The target is a kinesin light chain from sordariomyceta, possibly a single domain of it, and the binder is a 116-residue nanobody.

Target sequence: MLTSIGNLASTFWKQGRWEEAEKLNIRVLEARKTKLGANHPDTLVSMGNLASTYRIQGRWKEAEKLEVQALEMSKMKLGTDHPDTLASMNDLAGIYWDSTRFEEAKTLMRHCVQLRGVRLGDKHLDYLSAAKTLARWES

Starting nanobody: EVQLVESGGGLVQAGGSLGLSCSASGLVSSDTLLGWYRQAPGKQREFVARILNPETIKYADTVKGRFTISRDNAKNTVYLQMNSLKPEDTAVYYCSSVDPSFEFYWGQGTLVTVSS

Predicted starting complex, target first:
């Protein structure tokens, strides 16, 4: 199953097998594009997973390119306040922060926190996580 | 939360050596990925080295054979030994951690200047 291959890539990553995790994430993304289409929510999740793999490796440009693409597709297909769109927004803000684009990161994260608060509520773990990150960045 | 404090930066002649250390406090475990990045003036922050355990280490190609990363879990400290330094190694060096939930933490950085 495509989900099982994605779980294996996450396990490889945690074991420090980063090149193997990248290869598997690419395979999952290609398979989902073929089977489900480029705009399918699961395909967009795979794009985010690959972007995270690039982010951990310090490949900021590759991570940003992929996450921007995923975010744009997610806005168009799922809506601007959909939980998956907000997850993409959160991850893109992280990529900006890690690459020292601090003001871009904070601006995007403030928007993400606001929308997660409205959509998910102030007790939701995703909201709390984003709010905590933003507070750390602004301190 | 994790706090990271780098030390050991300074001015060194080309060909010389310098050791950096980074003390981590907070939620740091043997599963926490520790690393070093650097940012030269006008450039984007770039990967230097990362370590999970002594058998799980990665170096940027530009530093392989010259830099050695290590960690001491009892002290929650990660080290970067830099040998055969070149002027292009001049940068602010940042310690990083990635916890199991994939949250990134960064130190404030320590300046390394390599003069010709």
């Amino acid at each position: 199953m495509l989900t099982s291959i994605g779980n294996l890539a996450s396990t490889f990553w945690k074991q420090g097998r980063w090149e193997e995790a990248e290869k598997l994430n690419i395979r999952v993304l290609e398979a989902r594009k073929t089977k489900l289409g480029a705009n399918h929510p699961d395909t967009l999740v795979s794009m985010g997973n690959l972007a995270s793999t690039y982010r951990i490796q310090g490949r900021w440009k590759e991570a940003e390119k992929l996450e921007v693409q995923a975010l744009e597709m997610s806005k168009m297909k799922l809506g601007t306040d959909h939980p998956d769109t907000l997850a993409s927004m959160n991850d893109l803000a992280g990529i900006y922060w890690d690459s020292t684009r601090f003001e871009e990161a904070k601006t995007l994260m403030r928007h993400c926190v606001q929308l997660r608060g409205v959509r998910l509520g102030d007790k939701h773990l995703d909201y709390l996580s984003a709010a905590k990150t933003l507070a750390r960045w602004e301190s | 939360e994790v706090q990271l404090v780098e030390s050991g930066g300074g001015l060194v002649q080309a060909g010389g050596s310098l050791g950096l250390s980074c003390s981590a406090s907070g939620l740091v475990s043997s599963d926490t990925l520790l690393g070093w990045y650097r940012q030269a003036p006008g450039k984007q922050r770039e990967f230097v080295a990362r370590i999970l355990n002594p058998e799980t280490i990665k170096y940027a190609d530009t530093v392989k054979g010259r830099f050695t990363i290590s960690r001491d879990n009892a002290k929650n400290t990660v080290y970067l030994q830099m040998n055969s330094l070149k002027p292009e190694d001049t940068a602010v060096y940042y310690c990083s951690s990635v916890d199991p939930s994939f949250e990134f933490y960064w130190g404030q950085g320590t300046l390394v200047t390599v003069s010709s």

Residues are numbered sequentially along each chain, not by an antibody scheme. All structures and effects on binding come from a prediction model, so they are plausible estimates rather than measurements.

The starting design sits against the target's helices and the loops between them, using both its CDRs and its framework. Binder L33, R50 and T56 gather around target W18, and binder K58 pairs with target E19. In CDR3, V98 and F102 rest on target W13, F104 lies against target R55 and D98, and E103 and Y105 reach target R136. Framework residues Y37, Q39, Q44, R45 and W106 cover the area around target W60, D98 and T100.

Each candidate edits the running best, initially this design, and is compared with it.

## Candidate 1

What happens with F104→E, in CDR3?

Prediction: The calculation strongly disfavors it. Binder F104 packs against target R55 and D98, whereas the glutamate version cannot be placed on the target with confidence. Losing a broad ring and bringing a negative charge near target D98 probably outweighs any attraction to target R55.

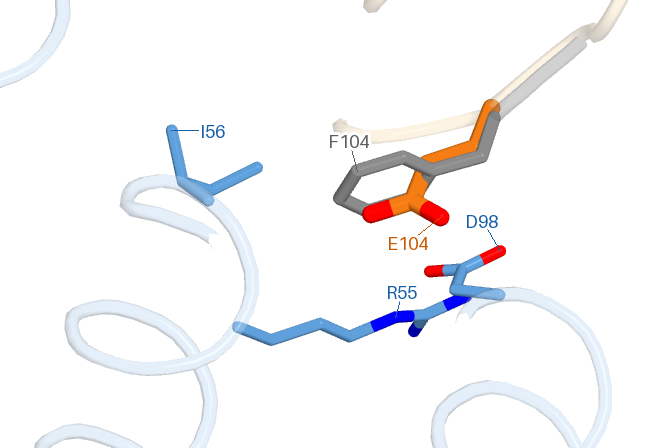
F104→E laid onto the earlier pose near target R55, I56 and D98, with the old side chain gray, the new one orange and target residues blue. Here and below, any dashes link polar atoms that lie close in one sampled model; the text follows the consensus of the predictions, so the two can differ.

## Candidate 2

How does T56→V + S101→G + E103→Q fare, across CDR2 and CDR3?

Prediction: Modelled binding is about unchanged, and the running best stays. Valine, shaped much like threonine, keeps the packing on target G16 and W18. Binder position 101 has no lasting contact either way. Glutamine gives up the salt bridge to target R136 and the hydrogen bond to target T133, suggesting that these links are dispensable.

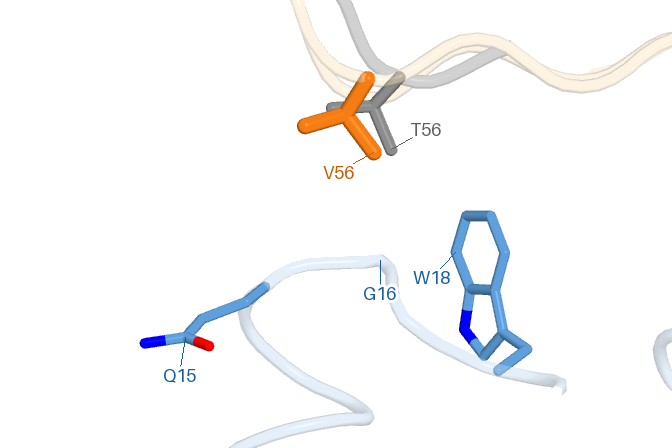
T56→V beside target Q15, G16 and W18.

## Candidate 3

What does V98→D + F102→H do to CDR3?

Prediction: The modelled interface deteriorates sharply. Both original side chains lie on target W13, and no reliable pose emerges with their more polar replacements. Burying aspartate beside a tryptophan would be costly because it must shed water, though the two edits cannot be judged separately.

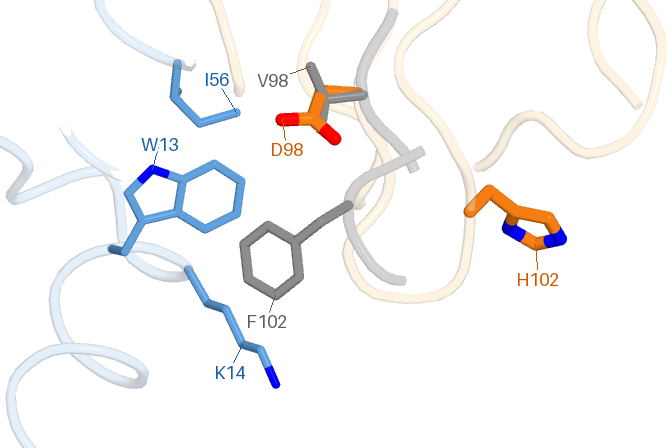
V98→D + F102→H laid onto the earlier pose near target W13, K14 and I56.

## Candidate 4

And F102→S on its own?

Prediction: The calculation has no real preference, so the edit is dropped. Serine still touches target W13, although binder L33 loses that residue and binder T56 loses target G16 and W18. Since a polar side chain is tolerated here, aspartate becomes the likelier culprit in candidate 3.

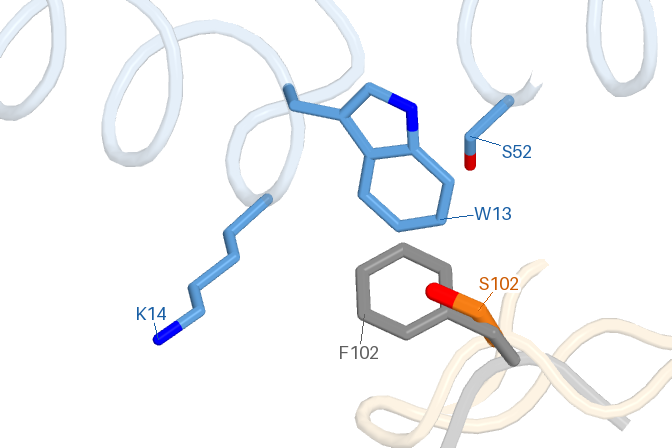
F102→S with target W13, K14 and S52.

## Candidate 5

What comes of V98→W + F102→G, which moves bulk within CDR3?

Prediction: Computed binding holds level, and neither edit is kept. The tryptophan reaches target I56 as well as W13, while glycine only grazes target W13 and R55. Binder L33 and T56 lose the same contacts as in candidate 4. One ring may be making up for the other.

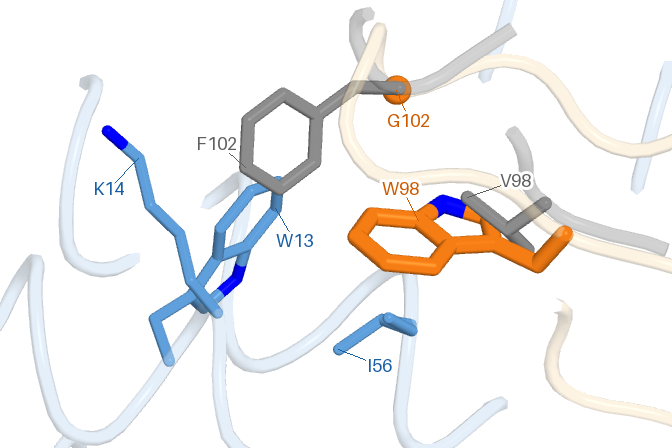
V98→W + F102→G near target W13, K14 and I56.

## Candidate 6

How does the design respond to T56→R + K58→P + Y105→S?

Prediction: Predicted binding is weaker. Arginine lands close to the like charge of target R17. Proline packs on target W18 but cannot replace lysine's salt bridge to target E19. Serine loses the tyrosine's contact with target R136, and binder E103 loses its salt bridge there. Any of these could contribute.

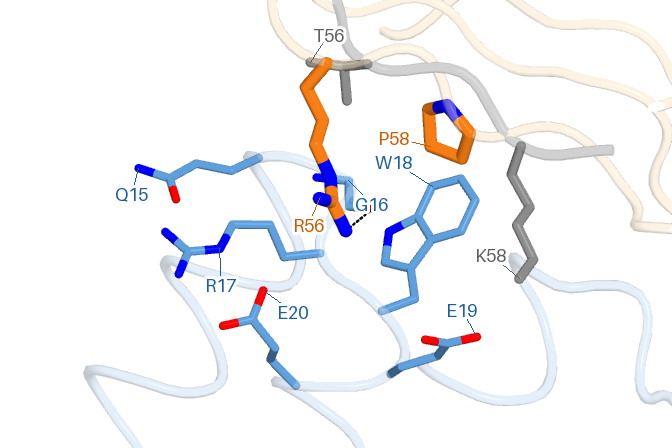
T56→R + K58→P beside target G16, R17, W18 and E19.

## Candidate 7

What about L52→S + T56→H + E103→T?

Prediction: The modelled interface is no better and no worse, leaving the running best in place. Binder position 52 only brushes the target before and after. Histidine trades packing on target W18 for packing on target Q15 and a hydrogen bond to its backbone. Threonine makes no stable contact, again hinting that the salt bridge to target R136 is optional.

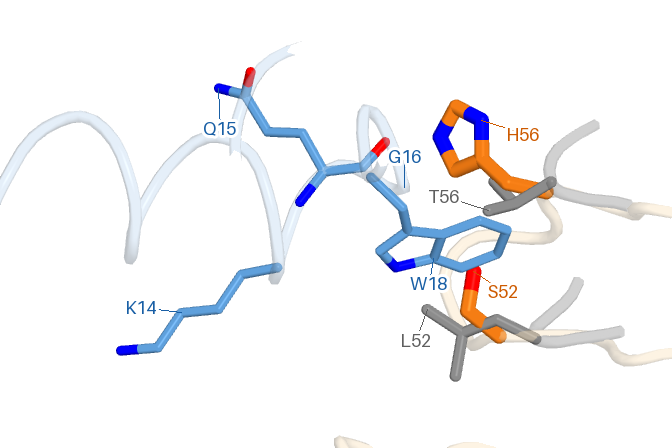
L52→S + T56→H near target K14, Q15, G16 and W18.

## Candidate 8

Where does K58→I + V98→W lead?

Prediction: The pair is predicted to diminish binding greatly, and the model finds no dependable pose. Isoleucine cannot pair with target E19 as lysine does. Tryptophan, replacing valine on target W13, is tolerated in candidate 5, but there it has glycine at binder position 102. Lost charge pairing, crowding or both could be responsible.

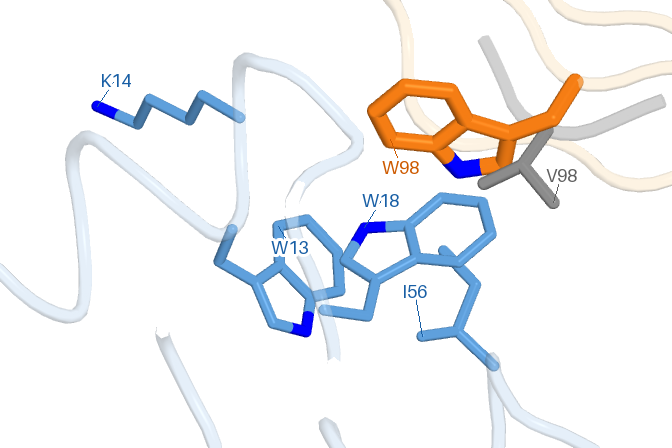
V98→W among target W13, K14, W18 and I56.

## Candidate 9

What follows from L33→V + F102→Y, in CDR1 and CDR3?

Prediction: The modelled interface improves, and this becomes the running best. The shorter valine keeps target W18 but lets go of target W13, as does binder V98. Tyrosine stays on target W13 and adds target I56. A smaller residue in CDR1 may let the loops settle differently, but this candidate cannot divide the credit.

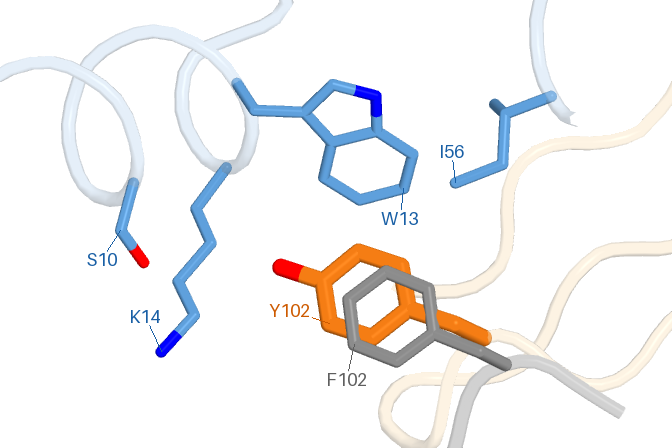
F102→Y with target S10, W13, K14 and I56.

## Candidate 10

How does R50→Y play out in CDR2?

Prediction: The edit is disfavored by the calculation. Tyrosine retains arginine's packing on target W18 and adds target I56, yet binder K58 loses target W18 and binder Y37 loses target G58. A flexible, positive side chain may suit the tryptophan's face better than a rigid ring that disturbs its neighbours.

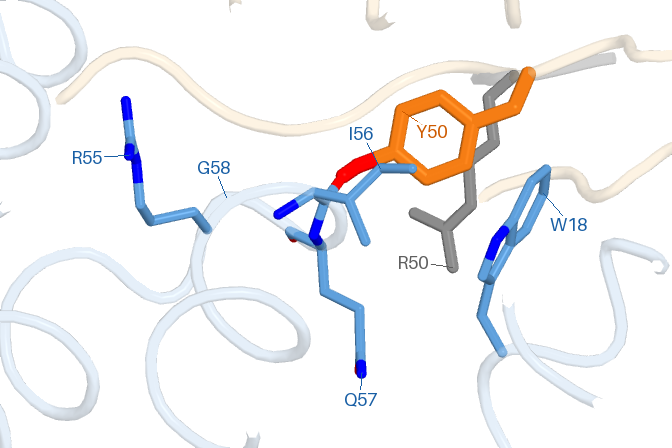
R50→Y near target W18, I56, Q57 and G58.

## Candidate 11

What results from V33→L + T56→S?

Prediction: Predicted binding scarcely moves, so the running best keeps V33 and T56. The restored leucine packs on target W18, as valine does. Serine exchanges threonine's packing on target G16 and W18 for a hydrogen bond to the backbone of target Q15. The edits could each be neutral, or they could cancel.

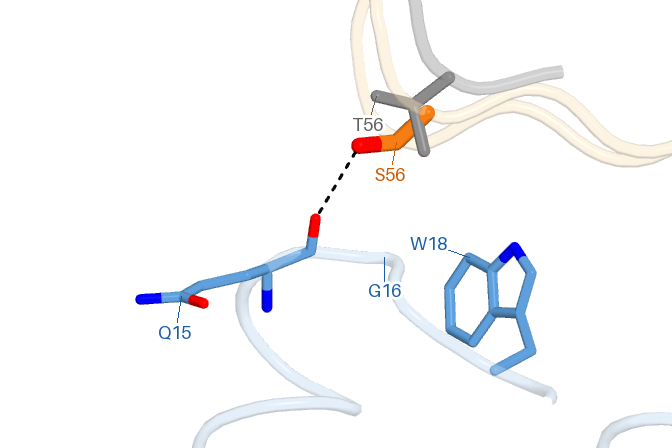
T56→S beside target Q15, G16 and W18.

## Candidate 12

What does the model make of T56→W + K58→I?

Prediction: Modelled binding is far weaker, with no trustworthy pose. Tryptophan puts considerable bulk where threonine meets target G16 and W18, and isoleucine removes the charge that pairs with target E19. Every candidate replacing binder K58 has lost ground, which suggests the lysine matters, although it is never edited alone.

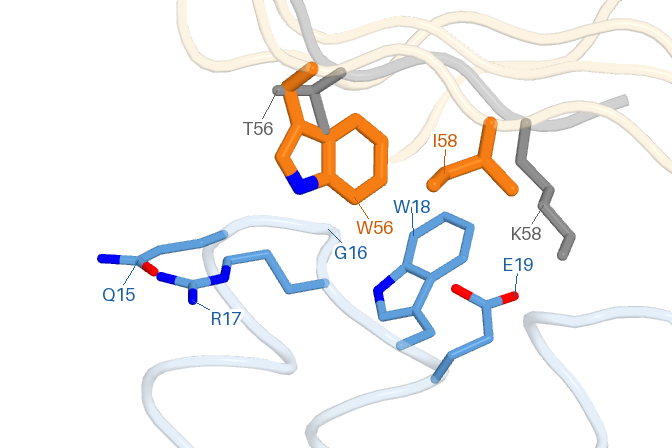
T56→W + K58→I near target G16, R17, W18 and E19.

## Candidate 13

And T56→S by itself?

Prediction: This edit is predicted to boost binding and joins the running best. Serine leaves target W18 but stays on target G16 and hydrogen-bonds to the backbone of target Q15, while binder L52 now packs on target W18. A small hydroxyl side chain seems to fit this turn well. Candidate 11 differs only by leucine at binder position 33, so valine appears preferable there.

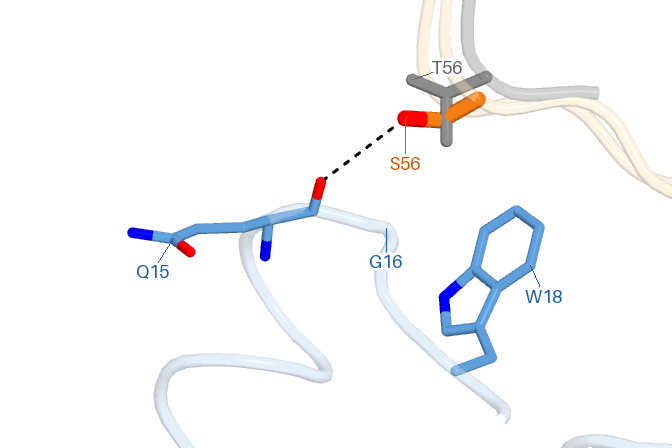
T56→S against target Q15, G16 and W18.

## Candidate 14

What is the effect of Y102→F, back to the starting residue?

Prediction: The calculation is essentially indifferent, and tyrosine stays. Both rings pack on target W13 and I56, so the hydroxyl seems to add little. This also points toward L33→V as the useful edit in candidate 9.

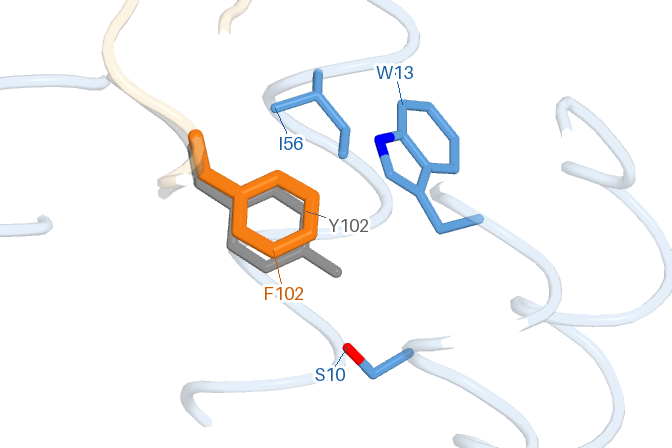
Y102→F with target S10, W13 and I56.

## Candidate 15

How do larger rings fare in L52→F + F104→W?

Prediction: The modelled interface deteriorates substantially. Phenylalanine keeps target Q15 but loses W18, and tryptophan keeps target R55 and I56 but loses D98. Binder S56 and Y102 also shed contacts, although the framework gains hydrogen bonds. The extra bulk may disturb the fit, but the contacts do not fully explain so large a drop.

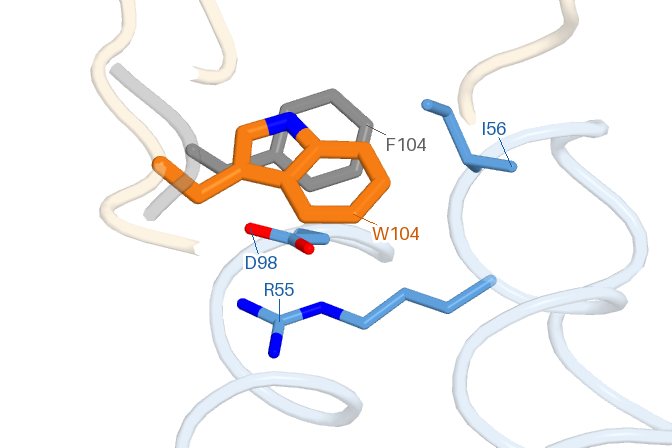
F104→W near target R55, I56 and D98.

## Candidate 16

What happens with R50→K + P100→Q + F104→P?

Prediction: Computed binding falls steeply, and the pose becomes uncertain. Lysine keeps the charge but lacks the flat tip of arginine, which lies against target W18 and Q57. Binder P100 only skims target K14. Proline at binder position 104 removes the ring against target R55, I56 and D98 and constrains the backbone, a plausible main cause given candidate 1.

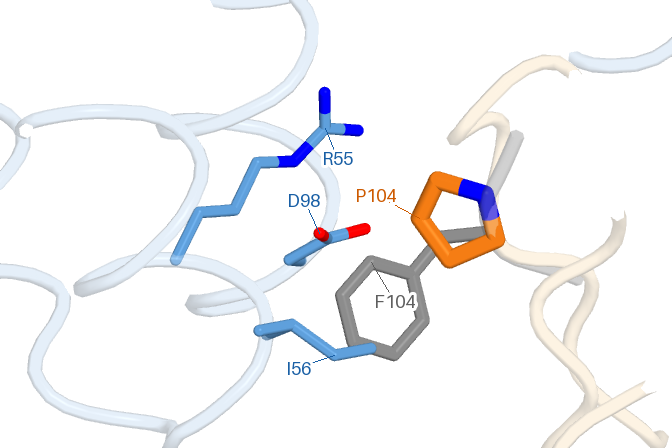
F104→P with target R55, I56 and D98.

## Candidate 17

What does V98→I + P100→D + Y102→F bring to CDR3?

Prediction: The combination is favored by the calculation and is carried forward. Isoleucine spans target W13 and I56, where valine reaches only the latter. Aspartate, like proline, only skims target K14. Phenylalanine extends beyond target W13 and I56 to target T3, I5, S10 and K14. Since Y102→F alone is neutral, the other edits probably help, perhaps by repositioning the ring.

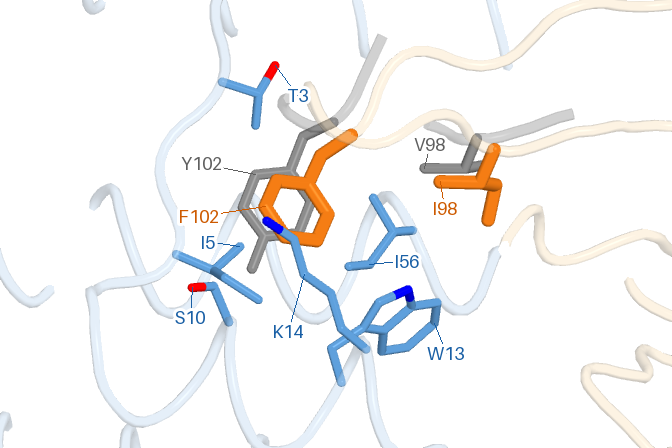
V98→I + Y102→F among target T3, I5, S10, W13, K14 and I56.

## What this target wants

Candidate 17 is the overall best, with a confidently modelled interface and much stronger predicted binding than the start. Its net edits are L33→V + T56→S + V98→I + P100→D.

Final nanobody: EVQLVESGGGLVQAGGSLGLSCSASGLVSSDTVLGWYRQAPGKQREFVARILNPESIKYADTVKGRFTISRDNAKNTVYLQMNSLKPEDTAVYYCSSIDDSFEFYWGQGTLVTVSS

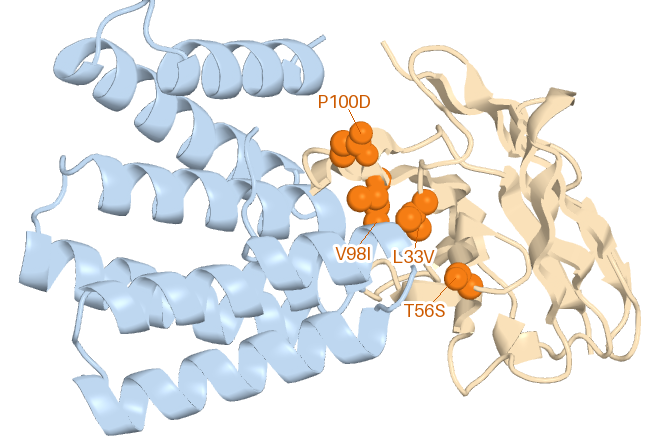
The final complex, with the target pale blue, the binder pale orange and side chains that differ from the start as orange spheres.

The predictions favor hydrophobic cover for target W13 and I56, supplied by binder I98 and F102, and phenylalanine at binder position 104 against target I56, W60 and D98. Around target W18, they favor a compact valine at binder position 33, arginine at 50, a small serine at 56 beside target G16, and lysine at 58 pairing with target E19. Binder Y37, Q39, R45 and W106 hold the area around target W60, D98 and T100, though no edit tests them. The salt bridge from binder E103 to target R136 appears optional.

The predictions argue against glutamate at binder position 104 and tyrosine at 50. With less certainty, because these edits come in combinations, they also discourage aspartate at 98, arginine or tryptophan at 56, replacing binder K58, proline at 104, and enlarging positions 52 and 104 together.